# Tuning a nanobody against a HicB-like antitoxin domain

The target is the HicB-like antitoxin of toxin-antitoxin system domain-containing protein from Providencia.

Target sequence: MFTYPVKLEKDKATGMYVASCRDLPLMNSVGDSIQCTLQESIHGLVTAVSIEIDEGRTIPSGSKIKNGEYAIPLPEWVATKASLHNAMIESGLQNTE

Starting nanobody, numbered sequentially along the chain: QVQLVESGGGLVQPGGSLRLSCVASGFTVRYYIMNWFRQAPGKEREFVAGVAPGSSYTYYADSVKGRFTVSRDDAKNTVYLQMNSLKPEDTGVYYCKRLGYIGEPDLWGQGTQVTVSS

In silico complex, binder last:
């Protein structure tokens, strides 16, 4: 399941909210309000997943939500790409490692 | 290794313009939140402008809104700060910063001096 726990923290230096995801270390997004940052988090998740695919790494399932986290799903087309990518890795069809 | 190198600073008269560049090596700026900070003599480093990863979302300190524009050229792996209508209070060392991902430290450039004076 590609729904991820997203955590928002306020950055004192900038006054903006910064979002991160403990399952996808390369995910960041930023916004001037909680709502704006959550909207931008979809873009941040898509970018992080795209990087992991490009690097040939398995896309992890989303972890169980903890207090203070937001559950953000991947867009359907990205989730499909992630599933196909993972299936290719798991089947050993990764070509030239 | 990974590094950020700022350039484009200098001496300029009030009302003038400068364009700062921040060239990245060892990583792709496209995937990071990139910020500009500045530090005047005897003061703490303060936020100036930022640009989100993989998007056109930009944000600014109130003191520079409408005068400064941050941008990114992914093909050149470079972040820019266009500074217009410069004032003496804009004087300081300008630093480019890459905001680290989880488990990754923030990365700072060496800085470039901007002096706004008659």
């Amino acid at each position: 399941m590609f729904t991820y726990p997203v955590k928002l923290e306020k950055d004192k230096a900038t006054g903006m909210y910064v979002a991160s995801c403990r399952d996808l270390p390369l995910m960041n997004s930023v916004g001037d309000s909680i709502q704006c940052t959550l909207q931008e988090s979809i873009h941040g998740l898509v970018t992080a997943v795209s990087i992991e695919i490009d690097e040939g790494r398995t896309i992890p399932s989303g972890s169980k939500i903890k207090n203070g986290e937001y559950a953000i799903p991947l867009p359907e087309w990205v989730a499909t790409k992630a599933s196909l990518h993972n299936a290719m890795i798991e089947s050993g069809l990764q070509n030239t490692e | 290794q990974v590094q950020l190198v700022e350039s484009g600073g200098g001496l300029v008269q009030p009302g003038g313009s400068l364009r700062l560049s921040c060239v990245a090596s060892g990583f792709t700026v496209r995937y990071y939140i990139m910020n500009w900070f500045r530090q005047a003599p005897g003061k703490e480093r303060e936020f100036v402008a930022g640009v989100a990863p993989g998007s056109s979302y930009t944000y600014y300190a109130d003191s520079v809104k409408g005068r400064f524009t941050v941008s990114r050229d992914d093909a050149k792996n470079t972040v820019y700060l266009q500074m217009n209508s410069l004032k003496p209070e804009d004087t300081g060392v300008y630093y480019c910063k890459r905001l680290g991902y989880i488990g990754e430290p923030d990365l700072w450039g060496q800085g470039t001096q901007v002096t706004v004076s008659s």

All structures and binding effects here come from computation, and none has been measured.

## 1. I33D

The binder's I33, in CDR1, rests against target residues N28 and V30. Does swapping it for aspartate help or hurt binding?

Prediction: It hurts, badly.

The model can no longer place the binder with confidence, so there are no new contacts to read. Aspartate probably fails because it puts a charge against a greasy valine, where shedding water is costly. The starting design remains the baseline.

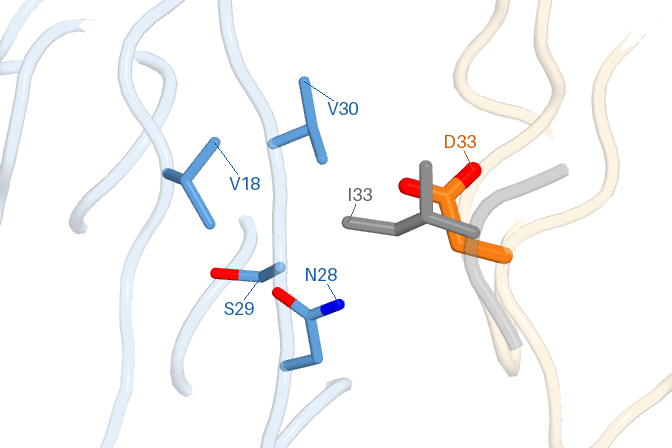
I33D beside target V18, N28, S29 and V30, with the old side chain in gray, the new one in orange and target residues in blue. Here and below, any dashes link polar atoms that lie close in one sampled model; only those that persist from model to model count as bonds in the text.

## 2. A52I

In CDR2, the binder's A52 only grazes target V30. Does the A52I variant bind more poorly than the baseline?

Prediction: Yes, binding is weaker.

No reliable binding arrangement emerges. Isoleucine would seem a natural partner for valine, but this spot may have room for little more than a methyl group. Alanine stays.

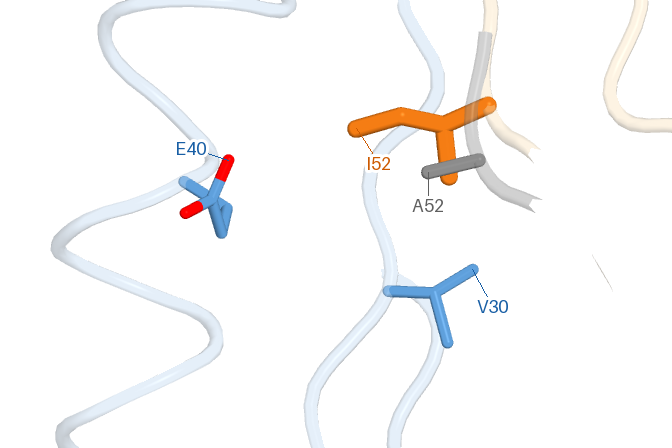
A52I with target V30 and E40.

## 3. Y59P

The binder's Y59, also in CDR2, lies against target M16 and V30. Does proline here raise, lower or preserve binding?

Prediction: It lowers binding sharply.

How this variant would sit on the target is uncertain. Proline removes the aromatic ring, and it also restricts the backbone and takes away an amide hydrogen. Either effect could contribute to the loss.

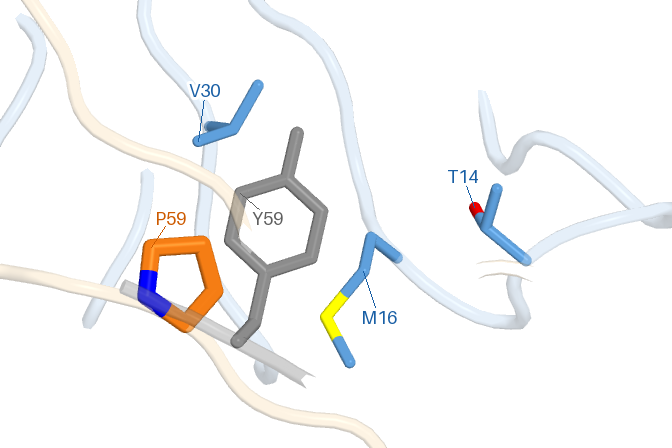
Y59P with target T14, M16 and V30.

## 4. Y101F

In CDR3, the binder's Y101 runs along the target loop formed by P25, L26, M27 and N28, and hydrogen bonds to the backbone of L26. What is the verdict on Y101F: tighter, looser or the same?

Prediction: Tighter.

F101 touches L26 and N28, without the hydrogen bond. A partly buried hydroxyl has to repay the cost of leaving water, and this one may not have done so. Y101F joins the baseline.

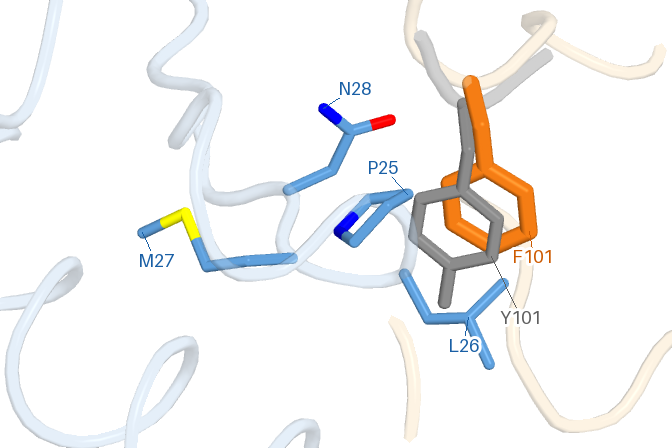
Y101F with target P25, L26, M27 and N28.

## 5. Y57R

The binder's Y57, in CDR2, spans target M16, V30, G31, C36 and E40, and hydrogen bonds to the backbone of D32. Is Y57R an upgrade?

Prediction: No, a downgrade.

R57 forms a salt bridge with target E40 and leans on H43, and the whole binder shifts. Binder Y31 gains a hydrogen bond to target E55 and binder F37 reaches T14, but I33 loses target V30 and Y59 loses M16. The new polar contacts apparently cannot make up for tyrosine's broad fit.

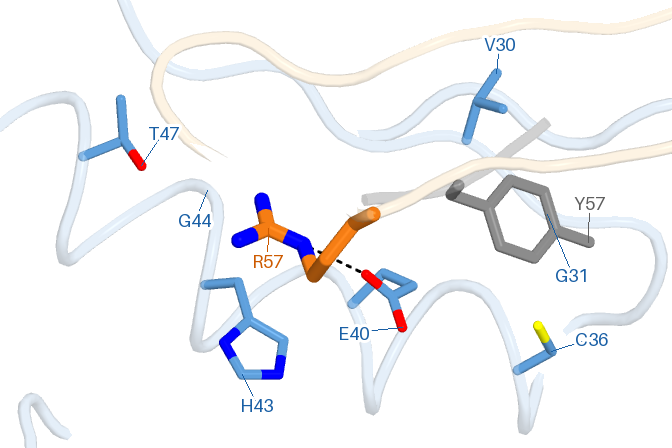
Y57R with target V30, G31, C36, E40, H43, G44 and T47.

## 6. I33L

In the current baseline, binder I33 contacts target N28, S29 and V30. Does its isomer leucine help or hurt?

Prediction: It hurts binding.

L33 keeps N28 and V30 but misses S29, and binder Y57 loses its hydrogen bond to target D32. There are gains: binder R30 forms a salt bridge with target D54, binder Y31 hydrogen bonds to E55, and F101 touches P25. Since both leucine and aspartate fall short, the site seems to need isoleucine's shape as well as its greasiness.

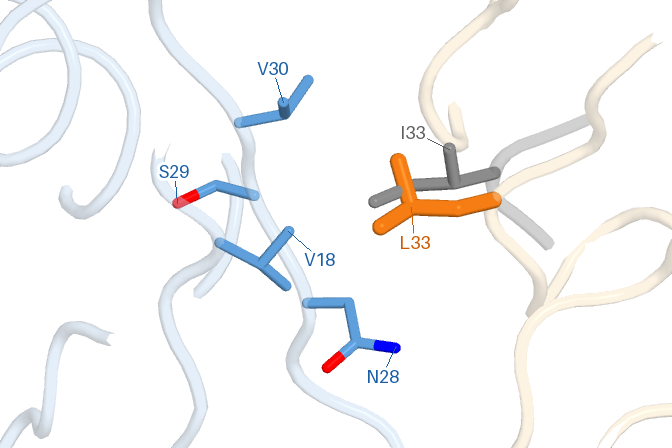
I33L with target V18, N28, S29 and V30.

## 7. G54Q

The binder's G54, in CDR2, makes no lasting contact with the target. Would glutamine here leave binding weaker than the baseline's?

Prediction: No, it binds more strongly.

Q54 reaches H43 on a target helix. Glycine has no side chain to offer, so the gain plausibly comes from extending the interface onto unused surface. The baseline is now G54Q+Y101F.

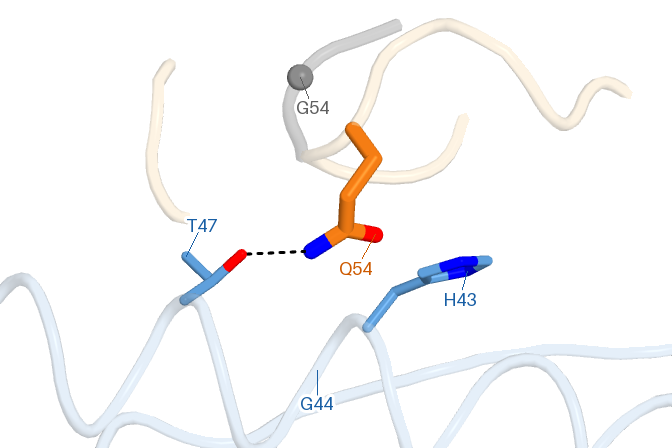
G54Q with target H43, G44 and T47.

## 8. F101Y

Binder F101 sits against target L26 and N28. With Q54 now present, does restoring tyrosine raise, lower or preserve binding?

Prediction: It lowers binding.

Y101 touches L26, M27 and N28, but its earlier hydrogen bond does not return, and binder I33 loses target S29. This agrees with variant 4: in both backgrounds, the model prefers the ring without its hydroxyl.

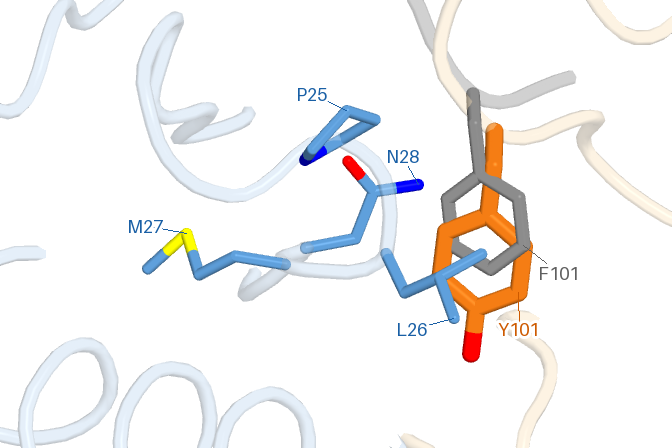
F101Y with target P25, L26, M27 and N28.

## 9. Y57S

Binder Y57 covers the target patch around M16, V30 and C36 and bonds to the D32 backbone. Serine keeps a hydroxyl but drops the ring. Is binding tighter, looser or the same?

Prediction: Far looser.

S57 manages only a faint touch on target E40. It is probably too short either to cover the patch or to carry its hydroxyl to D32.

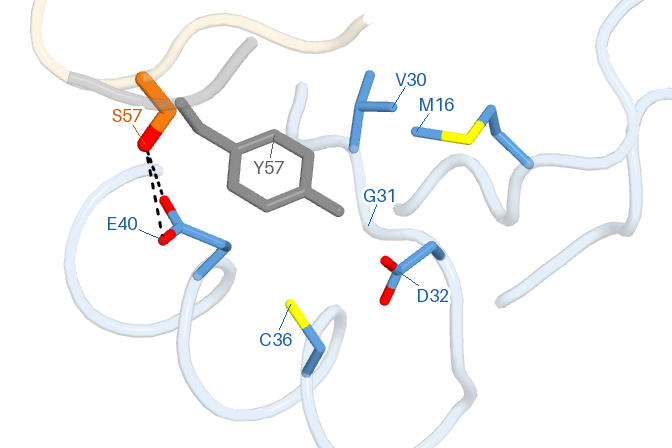
Y57S with target M16, V30, G31, D32, C36 and E40.

## 10. I102H

The binder's I102, in CDR3, rests on target S20. Is I102H an upgrade?

Prediction: No, more of a sidegrade, with binding about the same.

H102 touches target P25 instead. Binder R30 picks up I51, while binder Y31 gains contact with L26 and a backbone hydrogen bond to N28. Meanwhile I33 loses target S29 and F101 loses L26. These changes may roughly cancel, and the baseline keeps isoleucine.

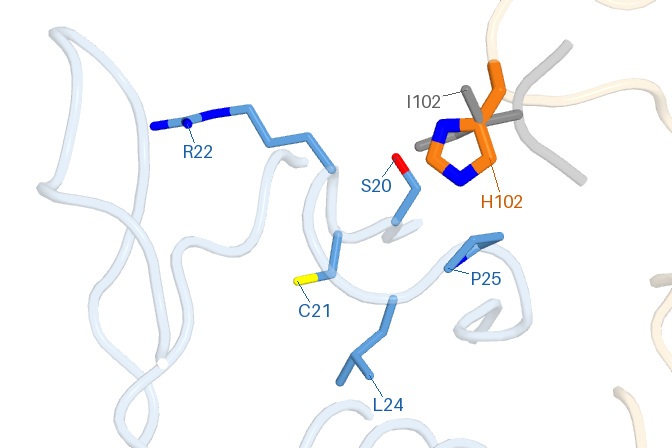
I102H with target S20, C21, R22, L24 and P25.

## 11. L99F

Also in CDR3, binder L99 meets V18 on a target strand. Does the larger phenylalanine help or hurt?

Prediction: It hurts binding.

F99 still touches V18 but finds no new partner, and binder I33 loses target S29. The rigid ring may fit less comfortably than leucine. The S29 loss is weak evidence, since it also occurs in the neutral I102H variant.

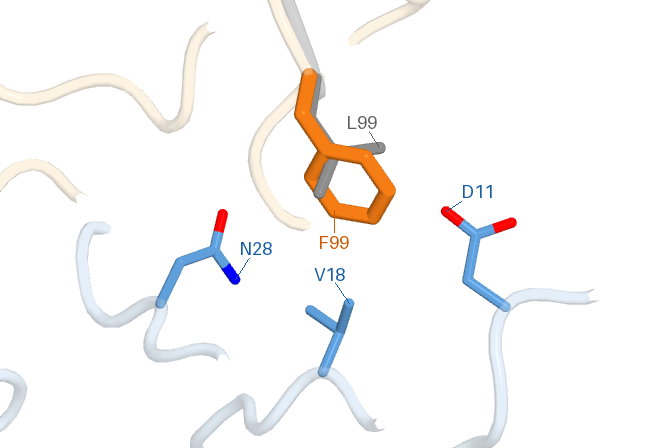
L99F with target D11, V18 and N28.

## 12. F101W

Binder F101 contacts target L26 and N28, and tryptophan offers a larger aromatic surface. Does F101W bind more poorly than the baseline?

Prediction: Yes, more poorly.

W101 holds on to L26 but not N28, and binder I33 again loses target S29. Like tyrosine, tryptophan adds bulk and a polar group, and this loop seems to reward neither.

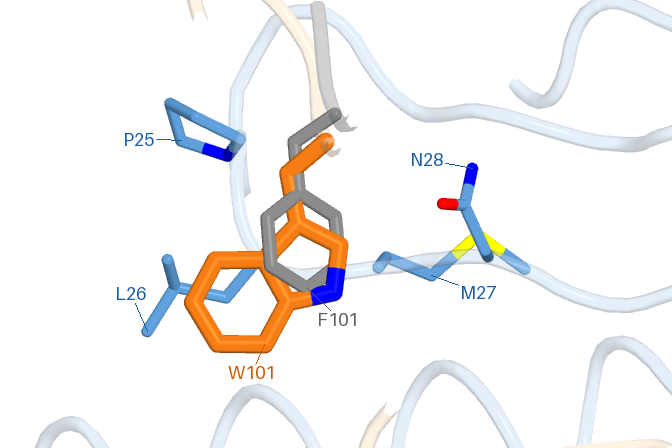
F101W with target P25, L26, M27 and N28.

## 13. Y59V

Binder Y59 lies across target M16 and V30. Does the smaller, nonpolar valine raise, lower or preserve binding?

Prediction: It lowers binding by a wide margin.

V59 reaches only M16, and the losses spread: binder F37 leaves target A13, Y57 leaves M16, and L99 leaves V18. The ring at 59 may help seat the whole binding face. That would also fit the proline result, without needing a distorted backbone to explain it.

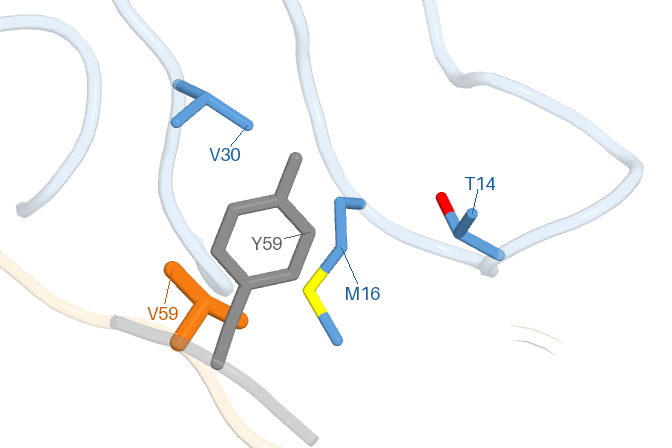
Y59V with target T14, M16 and V30.

## 14. F101G

Glycine removes the side chain with which binder F101 touches target L26 and N28. What is the verdict: tighter, looser or the same?

Prediction: Looser.

G101 just brushes N28. Binder Y31 gains a backbone hydrogen bond to that residue, P53 also touches it, and I33 trades target S29 for V18. These adjustments apparently do not replace the ring. With larger and smaller residues both falling short, phenylalanine looks well sized for this loop.

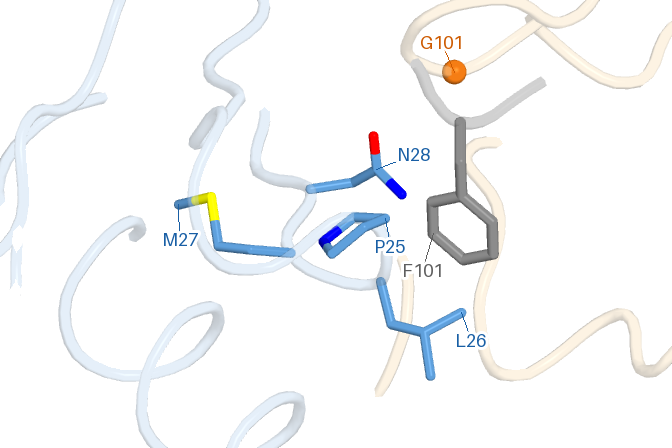
F101G with target P25, L26, M27 and N28.

## 15. Y59F

Binder Y59 contacts target M16 and V30, and phenylalanine removes only its hydroxyl. Is Y59F an upgrade?

Prediction: No, a downgrade, though milder than valine or proline.

F59 touches the same residues, so the contacts do not explain the drop. The ring appears to do much of the work, with the hydroxyl adding something unseen. A swap that is favored at position 101 is thus disfavored here.

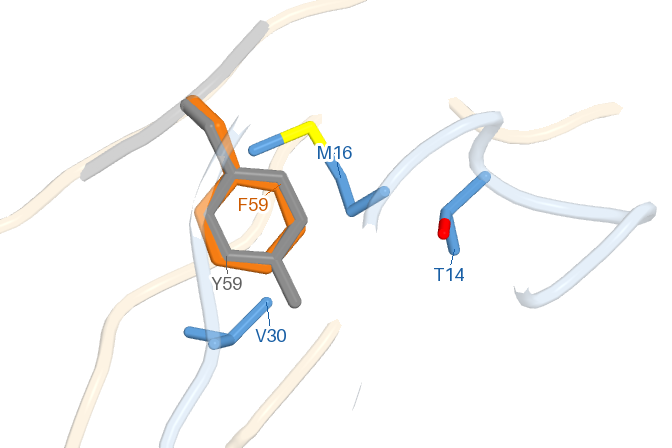
Y59F with target T14, M16 and V30.

## 16. P53L

The binder's P53, in CDR2, has no consistent contact with the target. Does leucine here help or hurt?

Prediction: It helps binding.

L53 has no consistent target contact either, so any explanation is tentative. Replacing proline may free the loop to position its neighbors better. The baseline becomes P53L+G54Q+Y101F.

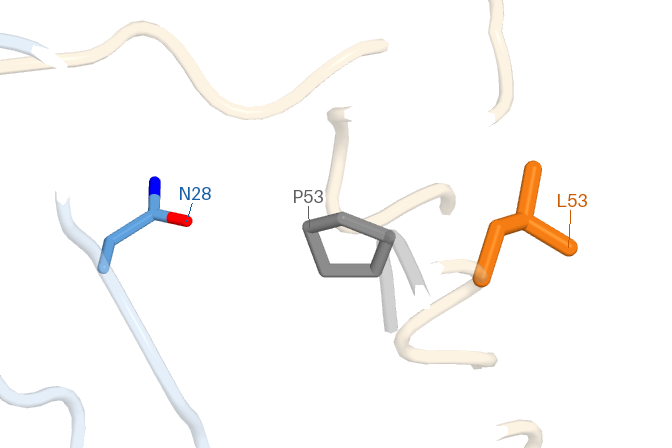
P53L with target N28.

## 17. Y57H

Binder Y57 still touches target M16, V30, G31, C36 and E40 and bonds to the D32 backbone. Does a histidine ring here bind more poorly than the baseline's tyrosine?

Prediction: Yes, far more poorly.

H57 retains only E40. An aromatic ring alone is evidently not enough, and histidine is shorter and more polar than tyrosine. Like arginine and serine, it seems unable both to cover the nonpolar patch and to reach D32.

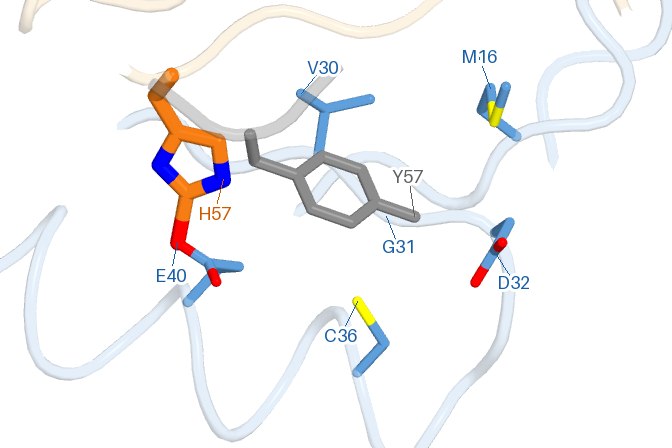
Y57H with target M16, V30, G31, D32, C36 and E40.

## What this target wants

The best design is P53L+G54Q+Y101F. It is predicted to bind far better than the starting nanobody, and its interface is modelled with confidence.

Final sequence: QVQLVESGGGLVQPGGSLRLSCVASGFTVRYYIMNWFRQAPGKEREFVAGVALQSSYTYYADSVKGRFTVSRDDAKNTVYLQMNSLKPEDTGVYYCKRLGFIGEPDLWGQGTQVTVSS

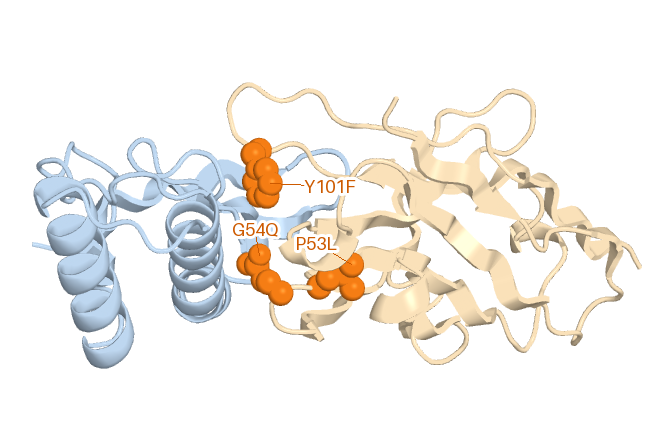
The final complex, with the target in pale blue, the binder in pale orange and the side chains that differ from the start as orange spheres.

The predictions favor close coverage of the target strands around M16 and V30. Binder Y57 and Y59 carry this part of the interface, and tyrosine beats every replacement tried at both. Beside them, the model prefers isoleucine at 33, a small alanine at 52 and leucine at 99, against target V18.

On the target's L26 to N28 loop, the predictions favor a plain phenyl ring at binder position 101. Toward the helix, they favor glutamine over glycine at 54, and leucine over proline next door at 53. In the final model, Q54 touches target H43 and T47 and hydrogen bonds to the N28 backbone, while binder S55 touches H43 and hydrogen bonds to E40.

Binder Y31 on target I51, and framework residues F37 and F47 on target A13 and T14, complete the interface but were never mutated. Position 102 appears to accept histidine as readily as isoleucine.

The predictions argue against shrinking either key tyrosine, placing a negative charge at 33, or adding bulk at 52, 99 or 101. They also warn against giving up a good fit for a new salt bridge, as Y57R does.